# A helical minibinder for ArsR, mutation by mutation

A tryptophan lay at the heart of the site on the regulatory protein ArsR from *Sinorhizobium medicae*, among helical surfaces rich in aliphatic and aromatic side chains and edged with arginines. The binder was an 82-residue, three-helix miniprotein. Every statement about binding here came from computed structures, and nothing was measured.

Target sequence: MIENDIFKALADPTRRAIFEKLASGSMNASALRDGMHISQPAMSQHLHVLRDAKLVREERHGRFVNYEVDPEGLALIAGWLTKYRAYWPARIDALRDLLKDMGQ

Starting binder: SYGLLGQVIKALTAIEAEVKAAANTEENLELYKFYSEKLSEFFEAMSEASSPDDMHDVFNDFMDKIFPKVRELIARMKAKAQ

Predicted complex (target, then binder):
Amino acid sequence: MIENDIFKALADPTRRAIFEKLASGSMNASALRDGMHISQPAMSQHLHVLRDAKLVREERHGRFVNYEVDPEGLALIAGWLTKYRAYWPARIDALRDLLKDMGQ
Amino acid sequence: SYGLLGQVIKALTAIEAEVKAAANTEENLELYKFYSEKLSEFFEAMSEASSPDDMHDVFNDFMDKIFPKVRELIARMKAKAQ
Repeated sequence: MIENDIFKALADPTRRAIFEKLASGSMNASALRDGMHISQPAMSQHLHVLRDAKLVREERHGRFVNYEVDPEGLALIAGWLTKYRAYWPARIDALRDLLKDMGQ
Repeated sequence: SYGLLGQVIKALTAIEAEVKAAANTEENLELYKFYSEKLSEFFEAMSEASSPDDMHDVFNDFMDKIFPKVRELIARMKAKAQ
């Protein structure tokens, strides 16, 4: 199932960091590695896993390949949990409110 | 726009990034390490869940671990400020 691929892809904290970096804007693999302290082959493997899960996609600019968030993977998993649609967001909101006290 | 799971995934990973960026004290660093560890466990357990009710249990197990930890760290920070 596609949702299992997405969950497995995001179980790795490095892949979550890559995904969040790309949520801020598209960039090439070298720019993604900046500040992450991982090798080029490791980054290539992470991007492969994220692309196979449809969480990221390639965008070509001539000779350059950029990566960007692919919204299709997350959109495909919609509908499983309609009976929890009010509860889950409310708990996350409560967490965000509590976390404000960590910034004081 | 995303469905529920997509919105939750985005929200939980965004929170991780925000906590990482705020990891400038002992308490915030401890929170980041704990949250990151539990989020990895959450996604692994979600990948093994076989029903919406199983996923609900996984979500609650995650949140029920995070909330007490955040409250504990807030209390420590407040005690240090006294």

Each round mutated the binder and compared the result with the incumbent, the best design so far. Mutations came in groups, so their individual effects could only be inferred.

## Round 1: Tyr2→Trp, Ala11→Thr, His56→Trp

Predicted affinity fell. In the third helix, Trp56 kept histidine's packing against target Tyr84, Tyr87 and Trp88 but lost the hydrogen bond to Trp88. Near the binder's N-terminus, Trp2 traded target Pro71 for Phe19 and Val69, while Thr11 still met target Ile92. The starting design remained the incumbent.

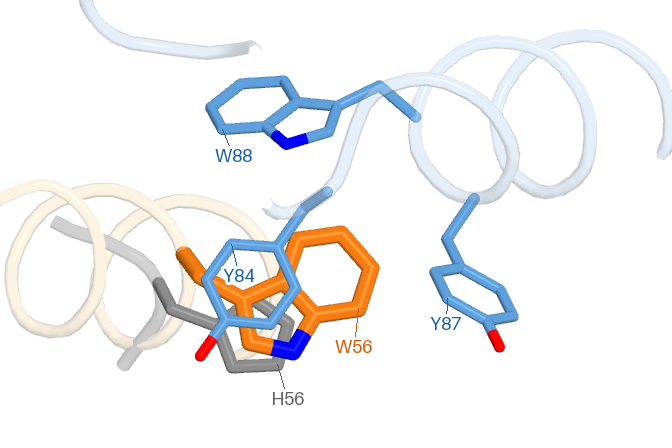
His56→Trp beside target Tyr84, Tyr87 and Trp88, with the old side chain gray, the new one orange and the target blue. Only one of the repeated predictions is pictured each time, with dashes for its possible hydrogen bonds; the description keeps to bonds found in a majority of the models.

## Round 2: Leu4→Phe, Leu12→Val, Phe43→Pro

This variant was predicted to bind more weakly and was dropped. Phe43, in the second helix, had covered target Phe7, Leu10, Ala11 and Arg16. Proline, small and disruptive to helices, held none of them and was the likeliest cause. Phe4 exchanged target Leu81 for Trp88, and Val12 stayed on target Ile92.

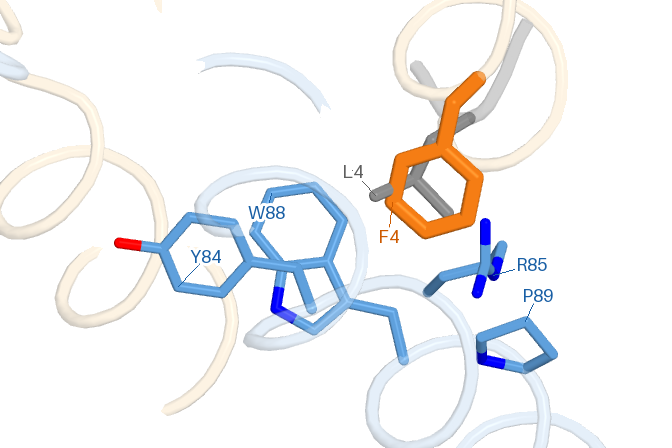
Leu4→Phe near target Tyr84, Arg85, Trp88 and Pro89, with the old binder laid onto the new pose.

## Round 3: Leu5→Ile, Ser36→Asp, Ser40→Ala

The predicted effect was negative, and the incumbent stayed. Both second-helix serines had hydrogen-bonded to target Arg16, and Ser40 also to the backbone of target Ala11. Neither replacement made a lasting contact, despite aspartate's complementary charge. Ile5 also lost target Trp80 and Trp88.

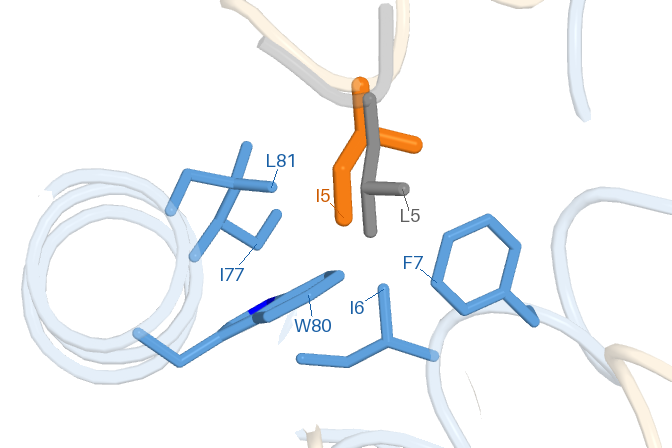
Leu5→Ile near target Phe7, Ile77, Trp80 and Leu81, with the old binder laid onto the new pose.

## Round 4: Glu18→Asp, Leu39→Gln, Met46→Tyr

Predicted affinity decreased sharply, and the variant was discarded. Glu18 had formed a salt bridge with target Arg96, Leu39 had rested against target Arg16, and Met46 had touched target Phe7 and Trp88. A rigid tyrosine may have fitted poorly where flexible methionine sat, but the complex could not be modelled reliably enough to tell.

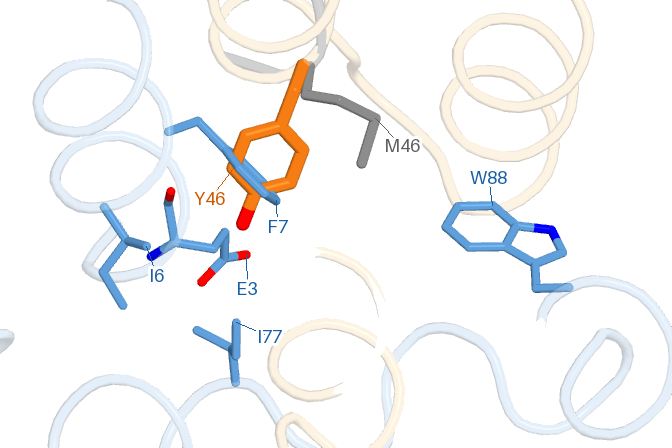
Met46→Tyr near target Phe7, Ile77 and Trp88, with the variant laid onto the earlier design's pose.

## Round 5: Thr13→Ile, Asn60→Asp, Arg71→Lys

Predicted affinity rose, and this variant became the incumbent. In the first helix, Ile13 gave up threonine's hydrogen bond to target Glu20 but reached target Leu10 and Phe19, which suited a nonpolar side chain. Asp60 kept the hydrogen bond to target Tyr87 and turned the one with Arg91 into a salt bridge. Either could have helped. Lys71 lay against target Leu98 as arginine had.

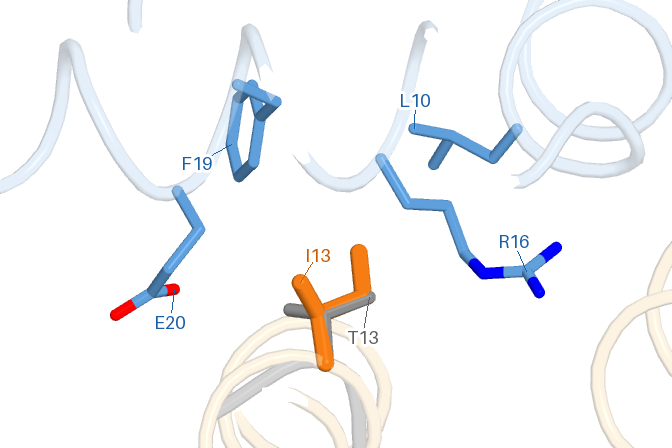
Thr13→Ile among target Leu10, Arg16, Phe19 and Glu20.

## Round 6: Gly3→Ser, Ala11→Glu, Phe67→Ile

The design was predicted to bind more tightly, and all three mutations were carried forward. Ala11 had touched only target Ile92, whereas the longer glutamate lay along target Leu95 and Leu99 and paired with Arg96. Ser3 added a hydrogen bond to the backbone of target Leu74. These gains plausibly outweighed the smaller footprint of Ile67, which kept target Leu95 but left Ala94 and Leu98.

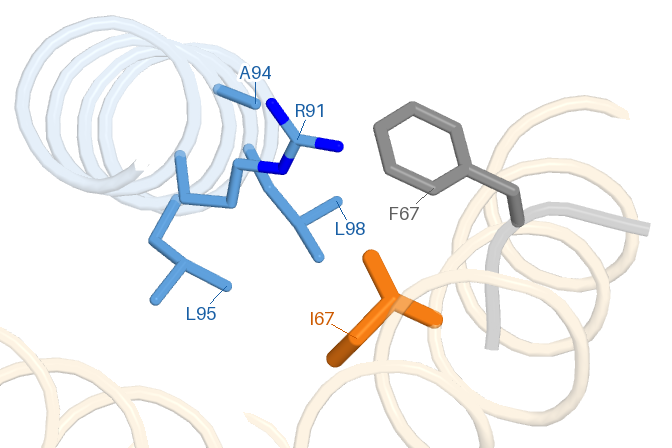
Phe67→Ile near target Arg91, Ala94, Leu95 and Leu98.

## Round 7: Val8→Ile, Glu37→Lys, Glu41→Ala

Predicted affinity held about level, so the incumbent stood. Ile8 kept target Ile92 and traded Leu95 for Trp88 and Pro89, one nonpolar patch for another. Binder positions 37 and 41 had no persistent target partner before or after.

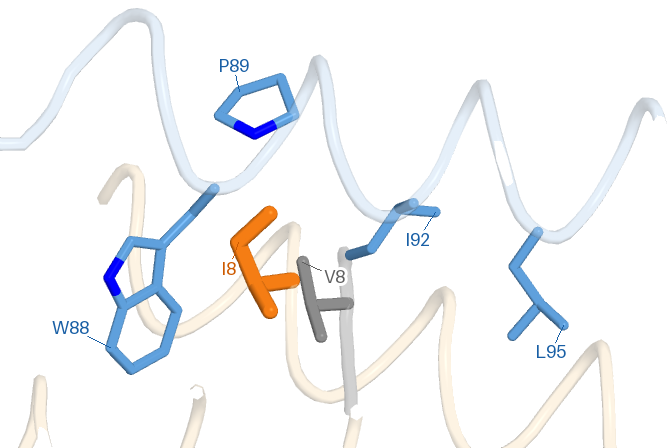
Val8→Ile among target Trp88, Pro89, Ile92 and Leu95.

## Round 8: Ile15→Trp, Met63→Tyr, Lys71→Met

The variant was inferior by the score and was set aside. Bulky Trp15 kept target Leu95 and Leu99 but swapped Leu98 and Met102 for Ile92 and Arg96. Met71 only grazed target Leu98, so cover of that leucine thinned from both positions. Tyr63 retained methionine's partners, target Arg91 and Leu95.

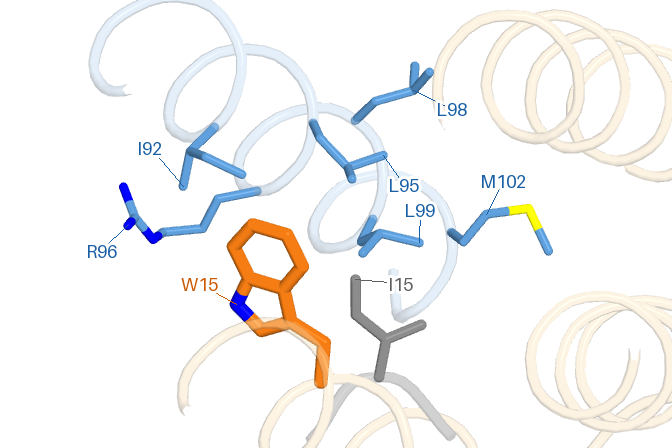
Ile15→Trp along target Ile92, Leu95, Arg96, Leu98, Leu99 and Met102.

## Round 9: Phe43→Trp, Asp60→Pro, Ile67→Glu

The predicted effect was neutral, although the binder shifted on the target, and nothing was adopted. Trp43 still covered target Phe7, Leu10 and Ala11 but left Arg16. Pro60 lost the hydrogen bond to target Tyr87 and the salt bridge to Arg91. Glu67 picked up that arginine, perhaps compensating.

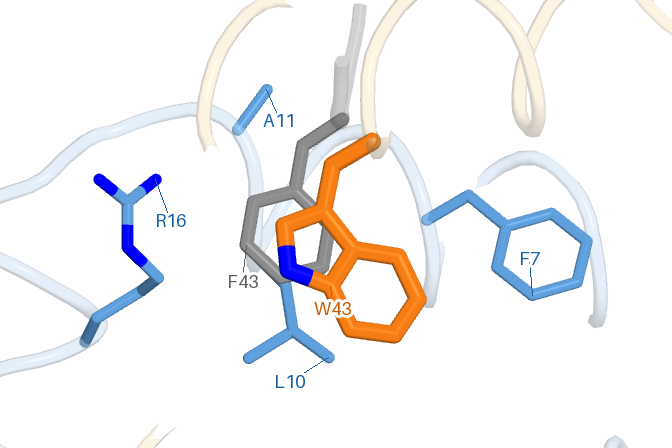
Phe43→Trp beside target Phe7, Leu10, Ala11 and Arg16.

## Round 10: Ile9→Tyr, Ser40→Asp, Phe59→Tyr

Predicted affinity decreased, leaving the incumbent in place. Tyr9 kept target Phe7 but moved from Leu74 to Ile77, Leu81 and Trp88. Asp40 replaced serine's hydrogen bonds with a salt bridge to target Arg16, and Tyr59 added a hydrogen bond to the backbone of target Trp88. These contacts did not clearly explain the decline, though burying polar groups carries a cost.

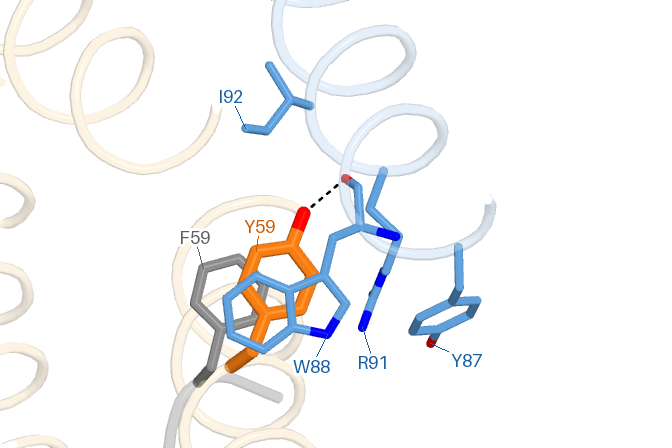
Phe59→Tyr near target Tyr87, Trp88, Arg91 and Ile92.

## Round 11: Leu4→Arg, Ile9→Lys, Ala49→Ser

This design was predicted to bind much more weakly and was rejected. Arg4 abandoned target Leu81, Trp88 and Ile92, touching only Pro89. Lys9 lay against target Phe7 and Ile77, having left Leu74. Neither charge found an acidic partner on this oily surface, a probable penalty. Ser49, in a loop, skimmed target Asn4 as alanine had.

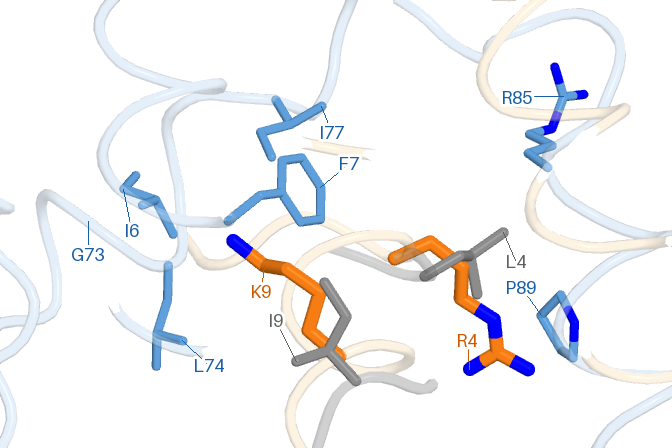
Ile9→Lys and Leu4→Arg near target Phe7, Leu74, Ile77, Arg85 and Pro89.

## Round 12: Ser40→Trp, Glu44→Tyr, Ser47→Asn

Predicted affinity fell steeply, and the incumbent was retained. Along the second helix, Ser40 had bonded to target Ala11 and Arg16, Glu44 had paired with target Lys8, and Ser47 had nestled against target Asn4, Phe7 and Lys8. Larger side chains may have crowded this close-fitting face, but no trustworthy arrangement emerged to show it.

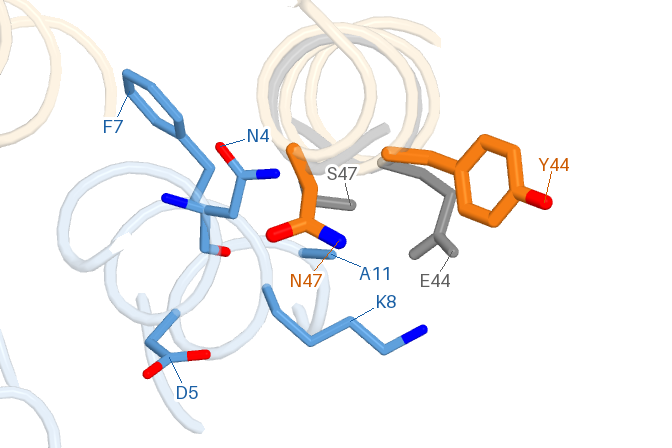
Ser47→Asn and Glu44→Tyr near target Asn4, Phe7, Lys8 and Ala11, with the variant laid onto the earlier design's pose.

## Round 13: Leu4→Ile, Glu18→Ser, Ala49→Met

The score barely moved, and the incumbent stayed. Ile4 left target Leu81, Trp88 and Ile92 for Arg85, Ser18 let go of target Leu99 and Met102, and Met49 hardly reached target Asn4. The lost contacts therefore seemed dispensable or replaceable, suggesting that round 11 involved more than lost leucine packing.

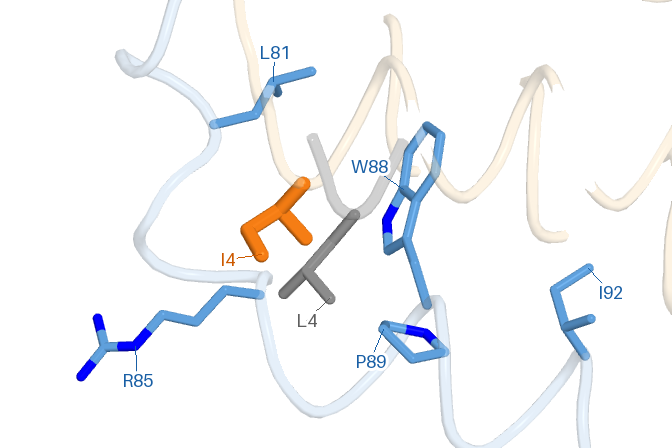
Leu4→Ile near target Leu81, Arg85, Trp88, Pro89 and Ile92.

## Round 14: Ala49→Tyr, Pro52→Met, His56→Phe

The predicted effect was strongly negative, and the mutations were dropped. Tyr49 reached target Phe7, and Met52 added target Leu81 to proline's contact with Trp80. Phe56 kept target Tyr84 but exchanged Trp80 and Tyr87 for Leu81, Lys83 and Trp88. The added packing did not account for the result. Losing proline at the start of the third helix, or histidine's polarity, might have mattered.

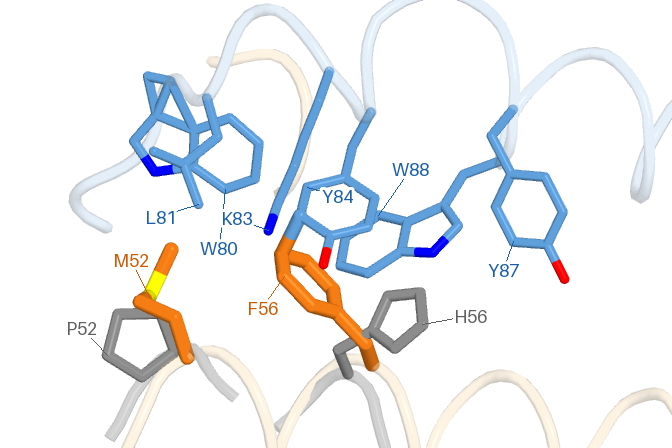
His56→Phe and Pro52→Met near target Trp80, Leu81, Lys83, Tyr84, Tyr87 and Trp88.

## Round 15: Leu5→Lys, Glu44→Asp, Ile67→Val

Weaker binding was predicted, so the incumbent remained. Lys5 paired with target Glu3 and bonded to the backbone of Ala78, but brought a charge among target Ile77, Trp80 and Leu81 and left Trp88. The shorter Asp44 lost the salt bridge to target Lys8, and Val67 slipped off target Leu95. Any of these could have contributed.

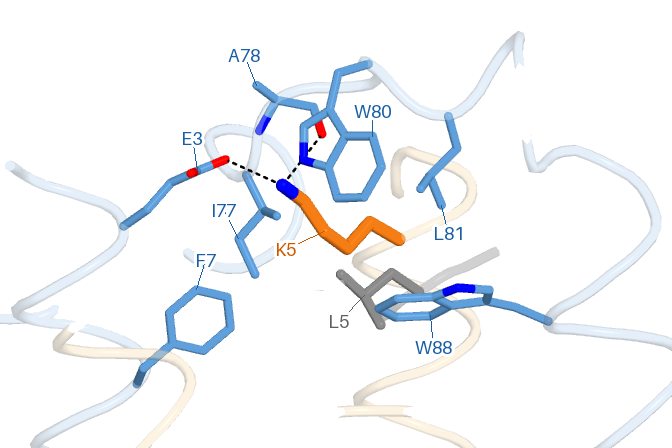
Leu5→Lys near target Glu3, Ile77, Ala78, Trp80, Leu81 and Trp88.

## Round 16: Tyr2→Arg, Glu16→Arg, Ala49→Ser

A large decrease in predicted affinity ruled this variant out. Binder Glu16 had formed a salt bridge with target Arg16. Its replacement put two positive charges together, probably unfavorably, despite a new pairing with target Glu20. Arg2 lost tyrosine's hold on target Val69, Pro71 and Leu74, while Ser49 made a backbone hydrogen bond to target Asn4.

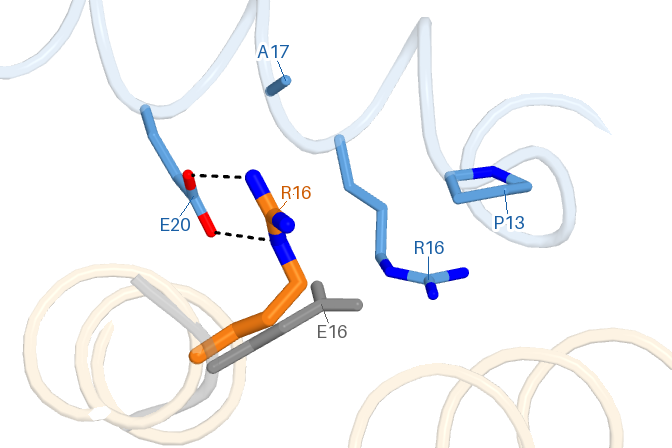
Binder Glu16→Arg beside target Pro13, Arg16, Ala17 and Glu20.

## Round 17: Leu5→Val, Ile15→Phe, Met63→Tyr

Predicted affinity was essentially unchanged, and the incumbent stood. Val5 kept target Ile77, Trp80 and Leu81 without Trp88, so losing that contact was probably not enough to explain rounds 3 and 15. Phe15 took the same partners as tryptophan in round 8, which suggested that this swap alone had not caused the decline there. Tyr63 touched only target Arg91.

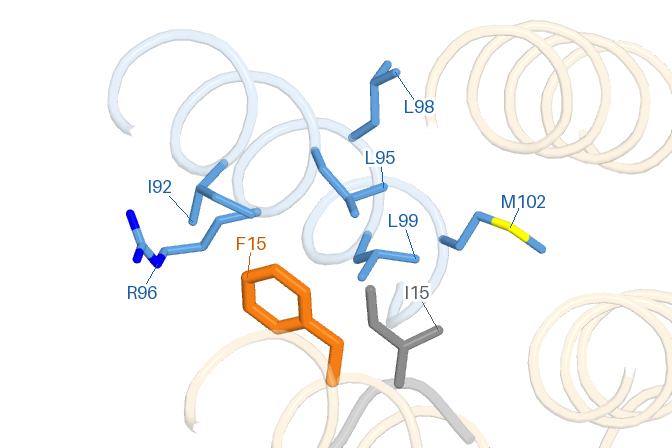
Ile15→Phe along target Ile92, Leu95, Arg96, Leu98, Leu99 and Met102.

## Round 18: Val8→Tyr, Glu18→Met, Met63→Tyr

The variant was predicted to bind about as tightly as the incumbent and did not replace it. Tyr8 packed against target Trp88, Pro89 and Ile92 and bonded to the backbone of Arg85. Tyr63 bonded to the backbone of target Arg91. Both lost target Leu95, perhaps offsetting the new bonds. Met18 kept target Leu99 and traded Met102 for Gln104.

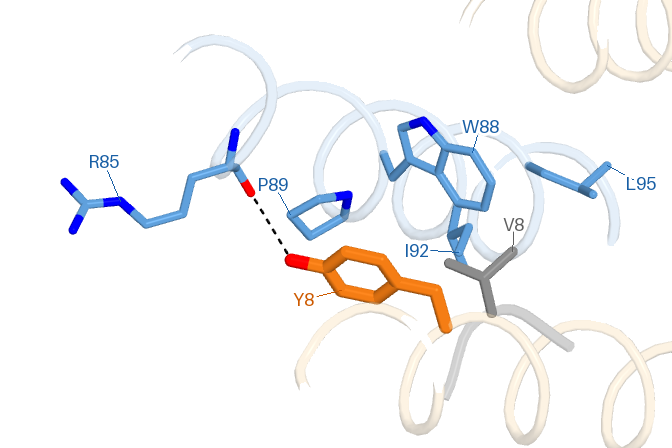
Val8→Tyr near target Arg85, Trp88, Pro89, Ile92 and Leu95.

## The final design

The round 6 design was the overall best, with a confidently modelled interface and far higher predicted affinity than the start. It carried Gly3→Ser, Ala11→Glu, Thr13→Ile, Asn60→Asp, Phe67→Ile and Arg71→Lys.

Final binder: SYSLLGQVIKELIAIEAEVKAAANTEENLELYKFYSEKLSEFFEAMSEASSPDDMHDVFDDFMDKIIPKVKELIARMKAKAQ

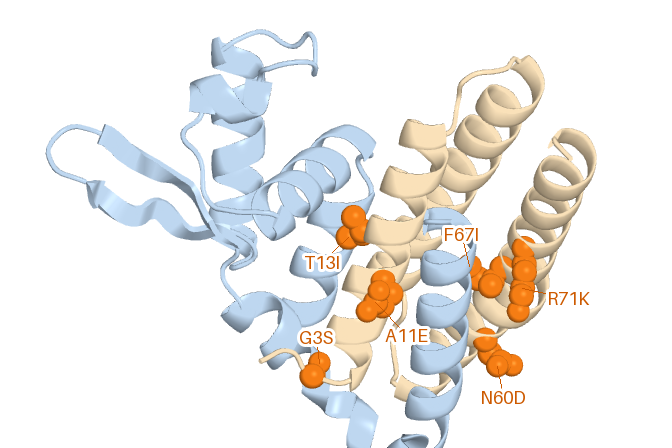
The final complex, with the target pale blue, the binder pale orange and side chains that differ from the start as orange spheres.

## What the predictions favored

The predictions favored nonpolar cover of the target's hydrophobic surfaces. That meant aliphatic residues at binder positions 4, 5 and 9 against target Phe7, Leu74, Ile77, Trp80, Leu81 and Trp88, an aromatic at 43 over target Phe7 and Leu10, and Ile13 against target Leu10 and Phe19. Binder Tyr2, Pro52, His56 and Phe59 were replaced only in weaker-scoring variants, while positions 8, 15 and 63 tolerated some larger rings.

Around this core, the favored design matched acids to the target's basic residues: Glu11 to Arg96, Glu16 to Arg16, Glu44 to Lys8 and Asp60 to Arg91. Small serines at binder positions 36, 40 and 47 supplied close-range hydrogen bonds.

Changes to avoid, by these grouped predictions, included positive charge at binder positions 2, 4, 5, 9 and 16, proline at 43, and extra bulk at 40, 46 and 47. New contacts alone did not reliably raise predicted affinity.